The target was a cryptochrome/DNA photolyase FAD-binding domain-containing protein, with this sequence: MSRRGDPPLPPIPPPRDPSALLLDWREFRSRREGMVHAMSGGLWLHRHVWFGRRLAHLVSCDRARLLAWGDRVGLPAERLQYHPLKDPRDGLRREAWHWDLGGPYLPPPR

The starting binder was an antibody Fv: VH: QVQLVQSGAEVKKPGSSVKVSCKASGYNFKSYFNEWVRQAPGQGLEWMGIIDLGNGSADYNQRFKGRVTITADESTSTAYMELSSLRSEDTAVYYCARIDLSSFRDNGLWGQGTLVTVSS VL: DIVMTQTPLSLSVTPGQPASISCRSSQSIDNDIDYSRLHWYLQKPGQSPQLLIYEGSNRLSGVPDRFSGSGSGTDFTLKISRVEAEDVGVYYCMQVSSNGITFGQGTKLEIK

Computed backbone of the complex, before any changes:
Amino acid sequence: MSRRGDPPLPPIPPPRDPSALLLDWREFRSRREGMVHAMSGGLWLHRHVWFGRRLAHLVSCDRARLLAWGDRVGLPAERLQYHPLKDPRDGLRREAWHWDLGGPYLPPPR
Amino acid sequence: QVQLVQSGAEVKKPGSSVKVSCKASGYNFKSYFNEWVRQAPGQGLEWMGIIDLGNGSADYNQRFKGRVTITADESTSTAYMELSSLRSEDTAVYYCARIDLSSFRDNGLWGQGTLVTVSS
Amino acid sequence: DIVMTQTPLSLSVTPGQPASISCRSSQSIDNDIDYSRLHWYLQKPGQSPQLLIYEGSNRLSGVPDRFSGSGSGTDFTLKISRVEAEDVGVYYCMQVSSNGITFGQGTKLEIK
């Protein structure tokens, strides 16, 4: 019996605790440093712009840590994205997860 | 019900403009992007542009050289695509679609398409 | 601009047999966290395009598991393990990157 794709996504609610947006992540000057942090179990915040909109990825190999962060700020767990990513230390792809953050979920600059 | 409904077919003369509407229902309009894609008869899909419905910011395929404008009206949950200085090669079916930036898993929501015929 | 090149442009398959469609980008479409937003659409005759596969390999809800996507960087593949009559139409890859959004030319799938 064939499997039917991924389940539907729930809507994104307003943030539960906006102050928690500032917790536990680090930014880095280079993508390599950020990815090393993410692959070491840290939370790497990577800001970017797409079609004029300020966005961020919050990346880690530690799924549980990402889920705890998302729960505190109010993100439904189903919206955590899974995508194996390349570990820059050896070039191998490893399990990783990330949040795509925008609007009220975009952490303010420090 | 969740849907995008587009305005009806149009016949236009070269040099004129067309404005196609795309009315959203069944979801929070401002929480998504709205994109426009066209398809000339017998041809493939061509991306035209996108608007962030939350802030009104839009971006366009530069191949249209500023002839395309995408706007939105939150009060009616309707996005619009206007193409100016029409040419016969602009004859196409024009589609609007909803985009969820974070995953594209909901990017299966398309309007029914609007045929625009440009002829003298 | 990124050019997406699909091969083949036309494919005729006996029902129950596999099909494979390639999509190649003119430059890497990996994003800043090193994965690719490469999507596959099917446009059945007379219909709007419908999303099948998002971000290289993820099936949209309701898409059967005989469809699979793979690839990264510049080379991407859509496979159908056993083609059925309902699979006829034109398949498009679409890239989403900081350089914009681009479709491939399309691959027409027909039943022999």
């Amino acid at each position: 019996m064939s499997r039917r794709g991924d389940p539907p996504l729930p809507p994104i609610p307003p943030p539960r605790d906006p102050s928690a947006l500032l917790l536990d992540w680090r930014e880095f000057r280079s993508r390599r440093e950020g990815m090393v942090h993410a692959m070491s179990g840290g939370l790497w915040l990577h800001r970017h712009v797409w079609f004029g909109r300020r966005l961020a990825h919050l990346v880690s190999c530690d799924r549980a840590r990402l889920l705890a962060w998302g729960d505190r700020v109010g993100l439904p767990a189903e919206r955590l994205q899974y995508h194996p990513l390349k570990d820059p230390r050896d070039g191998l792809r490893r399990e990783a997860w990330h949040w795509d953050l925008g609007g009220p979920y975009l952490p303010p600059p420090r | 019900q969740v849907q995008l409904v587009q305005s009806g077919a149009e016949v236009k003369k070269p040099g004129s403009s067309v404005k196609v509407s795309c009315k959203a229902s069944g979801y929070n309009f401002k929480s998504y992007f709205n994109e426009w894609v066209r398809q000339a008869p017998g041809q493939g899909l061509e991306w035209m542009g996108i608007i962030d419905l939350g802030n009104g910011s839009a971006d366009y395929n530069q191949r249209f050289k500023g002839r395309v404008t995408i706007t939105a009206d939150e009060s009616t949950s309707t996005a619009y695509m206007e193409l100016s200085s029409l040419r016969s090669e602009d004859t196409a079916v024009y589609y609007c679609a909803r985009i969820d930036l974070s995953s594209f898993r909901d990017n299966g929501l398309w309007g029914q398409g609007t045929l625009v015929t440009v002829s003298s | 601009d990124i050019v997406m090149t699909q091969t083949p442009l036309s494919l005729s398959v006996t029902p129950g047999q596999p099909a494979s469609i390639s999509c190649r980008s003119s430059q890497s479409i990996d994003n800043d966290i090193d994965y690719s937003r490469l999507h596959w659409y099917l446009q059945k005759p007379g219909q709007s395009p419908q999303l099948l596969i998002y971000e290289g390999s993820n099936r949209l809800s309701g898409v059967p598991d005989r469809f699979s996507g793979s690839g990264s960087g510049t080379d991407f593949t859509l496979k159908i393990s056993r083609v059925e009559a309902e699979d006829v139409g034109v398949y498009y890859c679409m890239q989403v990157s900081s350089n914009g959004i681009t479709f491939g030319q399309g691959t027409k799938l027909e039943i022999k």

The site lay largely on the target's strands. Target Trp50 and Phe51 met both antibody chains, while target Trp44, His57, Val59 and His98 received light CDR-L1. Target Arg31, Arg53 and Arg79 paired with binder aspartates, and the target's N-terminal loop ran alongside light CDR-L2.

Every structure and outcome here was computed, not measured, and reflects how a structure prediction model rated each interface. Each mutant was compared with the template, the best design up to that point. Numbering is sequential along each chain.

## Mutant 1: heavy R105W

We begin in CDR-H3, where heavy Arg105, which rested against target Leu9, became tryptophan. The mutant ranked lower. The tryptophan found no lasting partner, the binder shifted, and heavy Ser102 lost its hydrogen bond to target Arg79. A rigid ring may have fitted poorly where a flexible chain had lain.

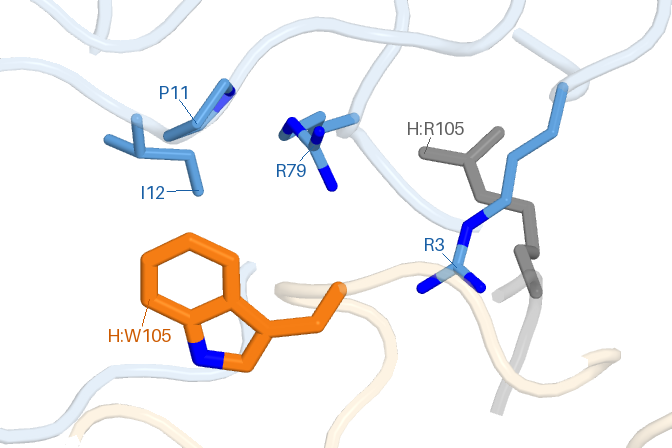
Heavy R105W near target Pro11, Ile12 and Arg79, with the old binder laid onto the new pose (old side chain gray, new orange, target blue). Only one of the repeated predictions is pictured each time, with dashes for its possible hydrogen bonds; a bond that most other predictions lack is treated as absent in the text.

## Mutant 2: light D34M

Light Asp34 in CDR-L1 only brushed target Leu85 and Arg93. With methionine there, the design was a far poorer predicted binder, and the model could not place it reliably. Such faint contacts hardly explain that, though the loop may have lacked room for a longer side chain.

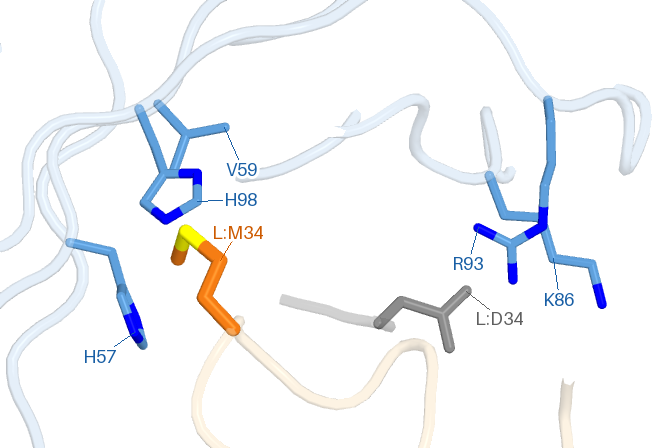
Light D34M, laid onto the earlier pose, near target His57, Arg93 and His98.

## Mutant 3: light I33T

Next door, threonine replaced light Ile33, which nestled among target Trp44, His57, Val59 and His98. This was computed to be unfavorable. No dependable binding arrangement emerged, probably because the smaller, more polar residue filled this largely aromatic pocket poorly.

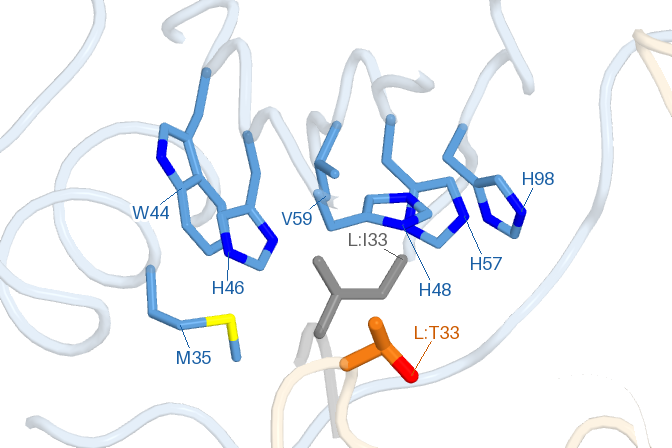
Light I33T among target Trp44, His57, Val59 and His98.

## Mutant 4: light I33Q and R59K

In the same pocket, light Ile33 became glutamine, while light Arg59, whose backbone hydrogen-bonded to that of target Asp6, became lysine. The pair ranked worse. Glutamine touched target Arg31, Trp44 and His46 and hydrogen-bonded to His57, but let go of Val59 and His98. Lysine made no consistent contact. Lost hydrophobic packing was again a plausible cause, though either substitution could have contributed.

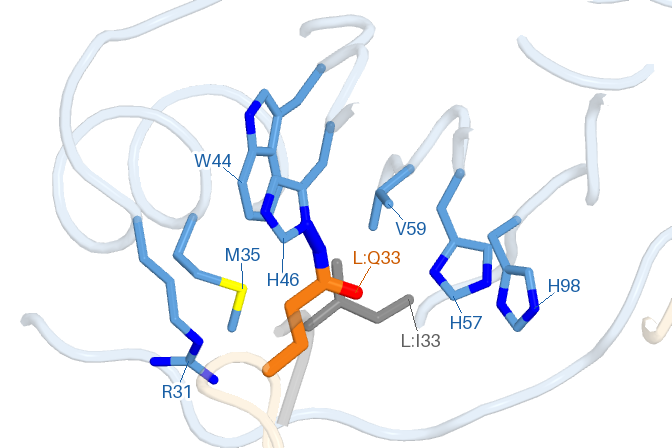
Light I33Q with target Arg31, Trp44, His46 and His57.

## Mutant 5: heavy I50L and light Y54D

Heavy Ile50 leaned on target Trp50, and light Tyr54, in the framework, hydrogen-bonded to target Asp6. With leucine and aspartate in their places, the mutant ranked far lower, and its position on the target was uncertain. The new aspartate may have repelled Asp6, but leucine's different branching could also have mattered.

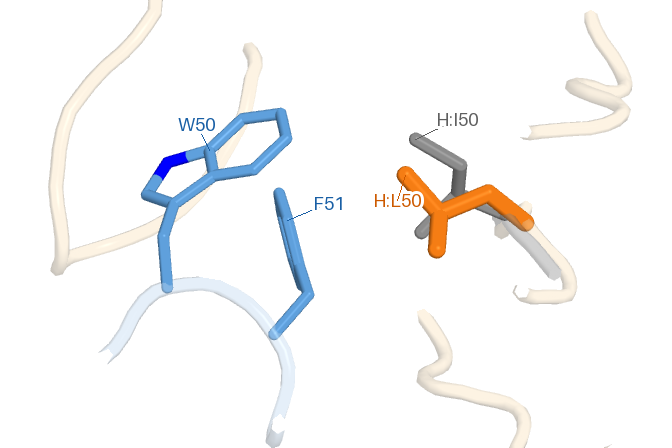
Heavy I50L, laid onto the earlier pose, beside target Trp50 and Phe51.

## Mutant 6: heavy S102L

Back in CDR-H3, heavy Ser102 made hydrogen bonds with target Arg79 and Gln81 and touched target Asp100. Leucine here gave a better predicted binder, which became the template. It lay against target Ile12, Asp100 and Gly102, and heavy Leu101 now reached target Arg53. Burying more nonpolar surface apparently outweighed the lost hydrogen bonds.

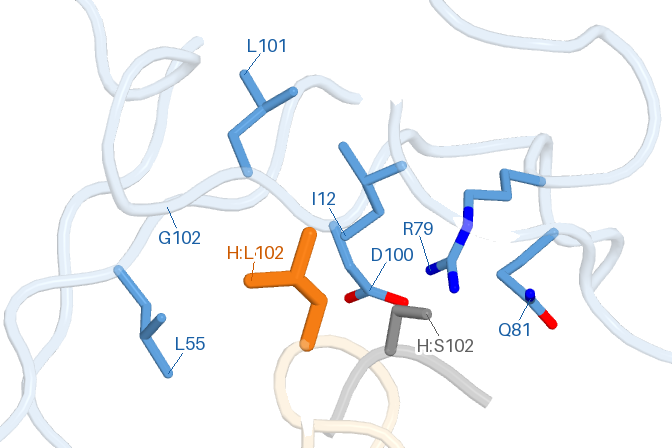
Heavy S102L among target Ile12, Arg79, Asp100 and Gly102.

## Mutant 7: heavy F104L and light S97G

Heavy Phe104, against target Trp50 and Leu55, became leucine. Light Ser97 in CDR-L3, with a backbone hydrogen bond to the same tryptophan, became glycine. The mutant ranked higher, and both substitutions were carried forward. Each position kept its partners, but the binder shifted, bringing heavy Ile50 against target Trp50 and heavy Arg98 against target Pro8 as some other contacts lapsed. Smaller side chains may have let it settle more comfortably, though neither was tested alone.

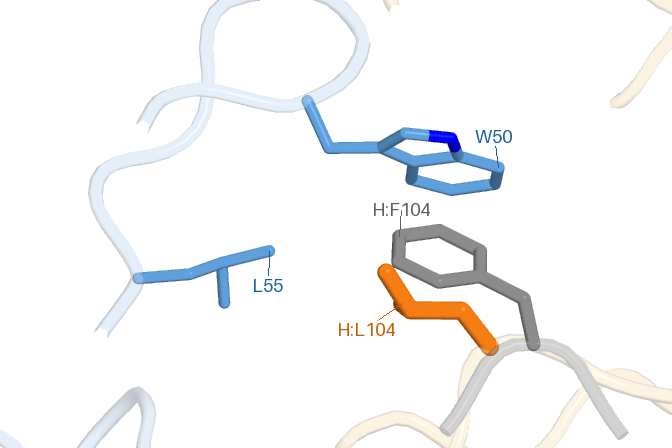
Heavy F104L beside target Trp50 and Leu55.

## Mutant 8: light Y54Q

In this template, light Tyr54 merely grazed target Gln81. Glutamine ranked about the same and was not kept. It hydrogen-bonded to target Asp6, which also gained a salt bridge from heavy Arg105, while heavy Arg98 left target Pro8. The aromatic ring seemed dispensable.

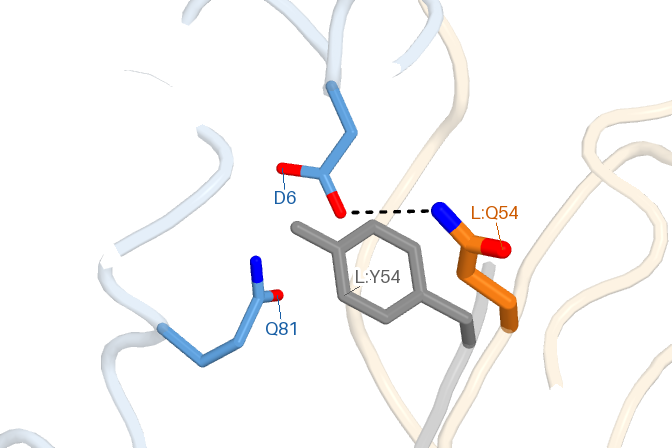
Light Y54Q with target Asp6 and Gln81.

## Mutant 9: heavy L102R

Heavy Leu102 sat against target Ile12, Asp100, Leu101 and Gly102. Swapping it for arginine was computed to be strongly unfavorable. Arginine still touched Ile12 and hydrogen-bonded to the Gly102 backbone, but lost the other packing and formed no salt bridge with target Asp100. Despite that nearby acid, the patch appeared to prefer a nonpolar occupant.

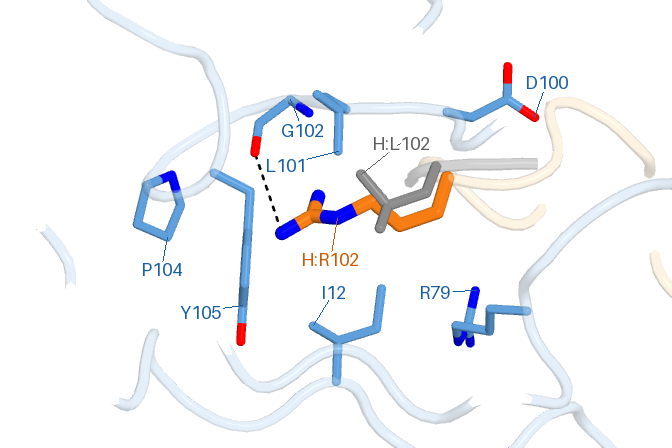
Heavy L102R near target Ile12, Asp100, Leu101 and Gly102.

## Mutant 10: light D32P and E55L

Light Asp32 formed a salt bridge with target Arg31 and a hydrogen bond with His46. Light Glu55 had a backbone hydrogen bond with target His83 and lay near the like charge of target Asp100. With proline and leucine in their places, the design ranked far worse. Proline scarcely reached the target, leucine held no stable contact, and light Arg37 lost its salt bridge to target Asp100. Any relief of repulsion was probably outweighed by lost polar bonds or a stiffened CDR-L1.

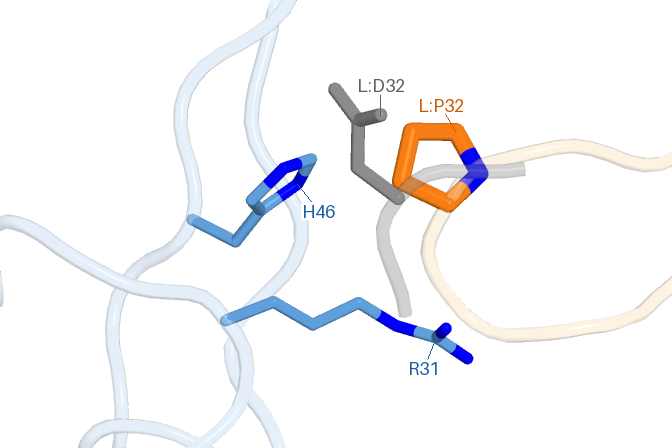
Light D32P beside target Arg31 and His46.

## Mutant 11: light D34G

Light Asp34, still just skimming target Leu85 and Arg93, now became glycine. This mutant ranked better and took over as the template. The contacts were unchanged and offered no explanation. Given the methionine result, the loop may have benefited from a small, flexible residue.

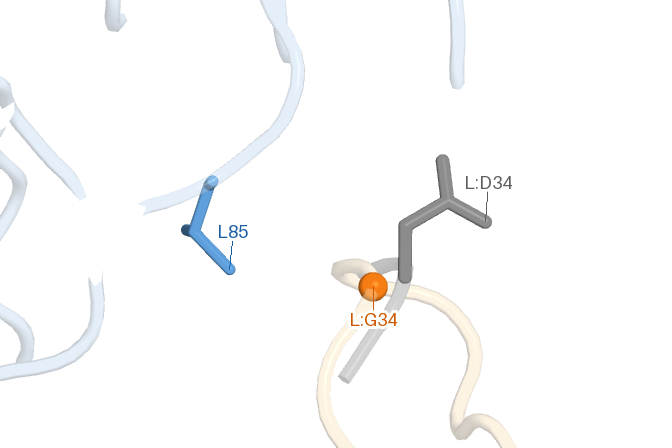
Light D34G near target Leu85.

## Mutant 12: heavy Y32W and D100N

Tryptophan replaced heavy Tyr32 in CDR-H1, which had a glancing contact with target Pro11, and asparagine replaced heavy Asp100, the salt-bridge partner of target Arg79. The result was a much poorer predicted binder. Tryptophan did not engage, asparagine hardly met Arg79, and heavy Leu102 and Leu104 came away from target Ile12 and Leu55, respectively. Losing the charge pair was a likely cause, although it was not isolated.

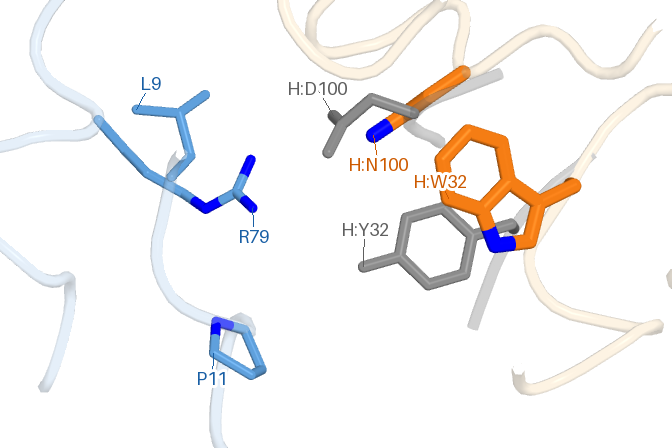
Heavy D100N and Y32W with target Leu9, Pro11 and Arg79.

## Mutant 13: light N31T and S61Y

Light Asn31 lay at the fringe of target Arg31 and His57, and light Ser61, in CDR-L2, just reached target Asp6. Changing them to threonine and tyrosine was computed to be favorable, and both entered the template. Threonine had no regular partner, while tyrosine rested on target Arg4 and bonded backbone to backbone with Asp6. Heavy Asp100 and Arg105 gained contact with target Leu9, though light Tyr35 and Arg37 lost polar bonds. A closer fit to the N-terminal loop may have helped.

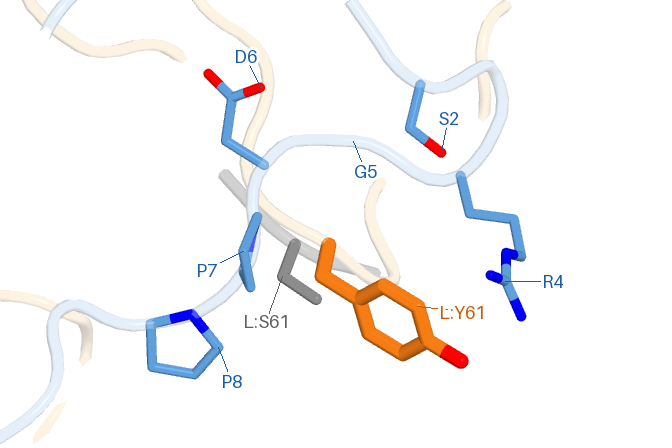
Light S61Y alongside target Arg4, Gly5 and Asp6.

## Mutant 14: light Y35G and G97Y

Light Tyr35 hydrogen-bonded to target His57 and lay against it, His83 and His98, while light Gly97 had its backbone bond to target Trp50. With the two residue types exchanged, the mutant ranked lower. The new glycine made only a backbone hydrogen bond with His83, and the new tyrosine had little contact with Trp50. Removing a ring from the histidine cluster, crowding CDR-L3, or both could account for this.

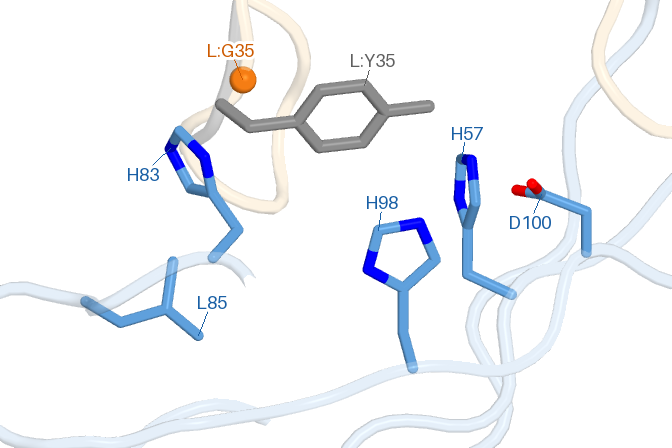
Light Y35G among target His57, His83 and His98.

## Mutant 15: heavy D100N and L102T

Heavy Asp100, touching target Leu9 and paired with Arg79, again became asparagine. Heavy Leu102, in the patch around target Ile12, became threonine. This combination ranked far worse. The salt bridge disappeared, and threonine retained only target Asp100 as a partner. Both the lost charge and the reduced hydrophobic cover plausibly contributed.

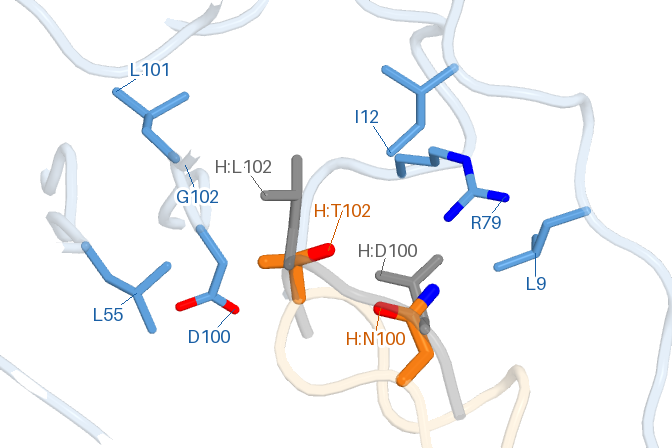
Heavy L102T and D100N near target Leu9, Ile12, Arg79 and Asp100.

## Mutant 16: light Y61A

Light Tyr61, which contacted target Arg4 and the Asp6 backbone, was trimmed to alanine. The ranking was essentially unchanged, and the template stayed. Alanine lost Arg4 but kept the backbone bond. The gain in mutant 13 therefore probably owed little to the ring, and may have come from that bond or from light N31T.

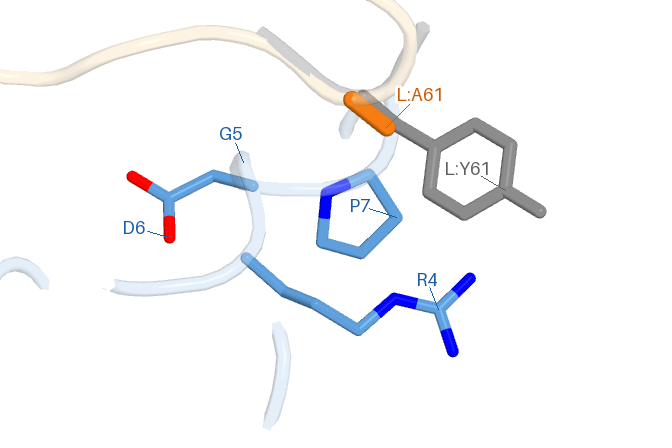
Light Y61A beside target Arg4 and Asp6.

## The best design and what the target favored

Mutant 13 was the best overall and a far better predicted binder than the start. It carried heavy S102L and F104L with light N31T, D34G, S61Y and S97G, and its interface was modelled with confidence.

Its sequence was: VH: QVQLVQSGAEVKKPGSSVKVSCKASGYNFKSYFNEWVRQAPGQGLEWMGIIDLGNGSADYNQRFKGRVTITADESTSTAYMELSSLRSEDTAVYYCARIDLLSLRDNGLWGQGTLVTVSS VL: DIVMTQTPLSLSVTPGQPASISCRSSQSIDTDIGYSRLHWYLQKPGQSPQLLIYEGSNRLYGVPDRFSGSGSGTDFTLKISRVEAEDVGVYYCMQVGSNGITFGQGTKLEIK

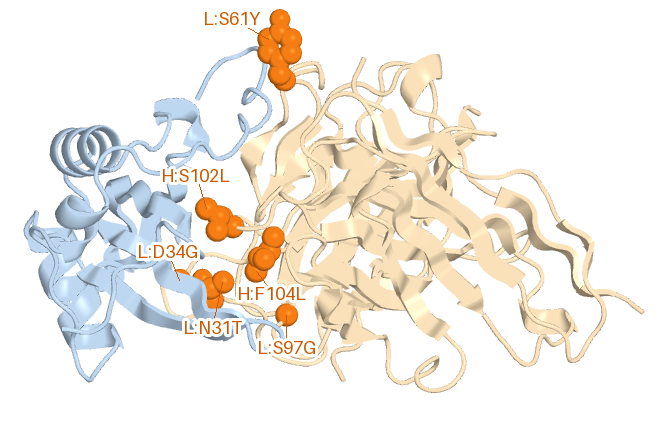
The final complex, with the target pale blue, the binder pale orange and side chains that differ from the start as orange spheres.

So what did this target want? The predictions favored aliphatic side chains at two anchors: leucine at heavy 102, by target Ile12, and isoleucine at light 33, by target Trp44 and Val59. Around target Trp50, the favored design had a hydrophobic rim of heavy Phe33, Ile50 and Leu104 and light Val96, with glycine at light 97. Paired substitutions suggested, less directly, keeping acids at heavy 100 and light 32 opposite target Arg79 and Arg31, and tyrosine at light 35 among the target's histidines. Glycine was preferred at light 34, while light 54 tolerated glutamine and light 61 alanine.

The predictions argued against polar or charged residues at the two anchors, methionine at light 34 and tryptophan at heavy 105. More tentatively, they disfavored an acid at light 54 near target Asp6, and removing the aspartates that faced target Arg31 and Arg79.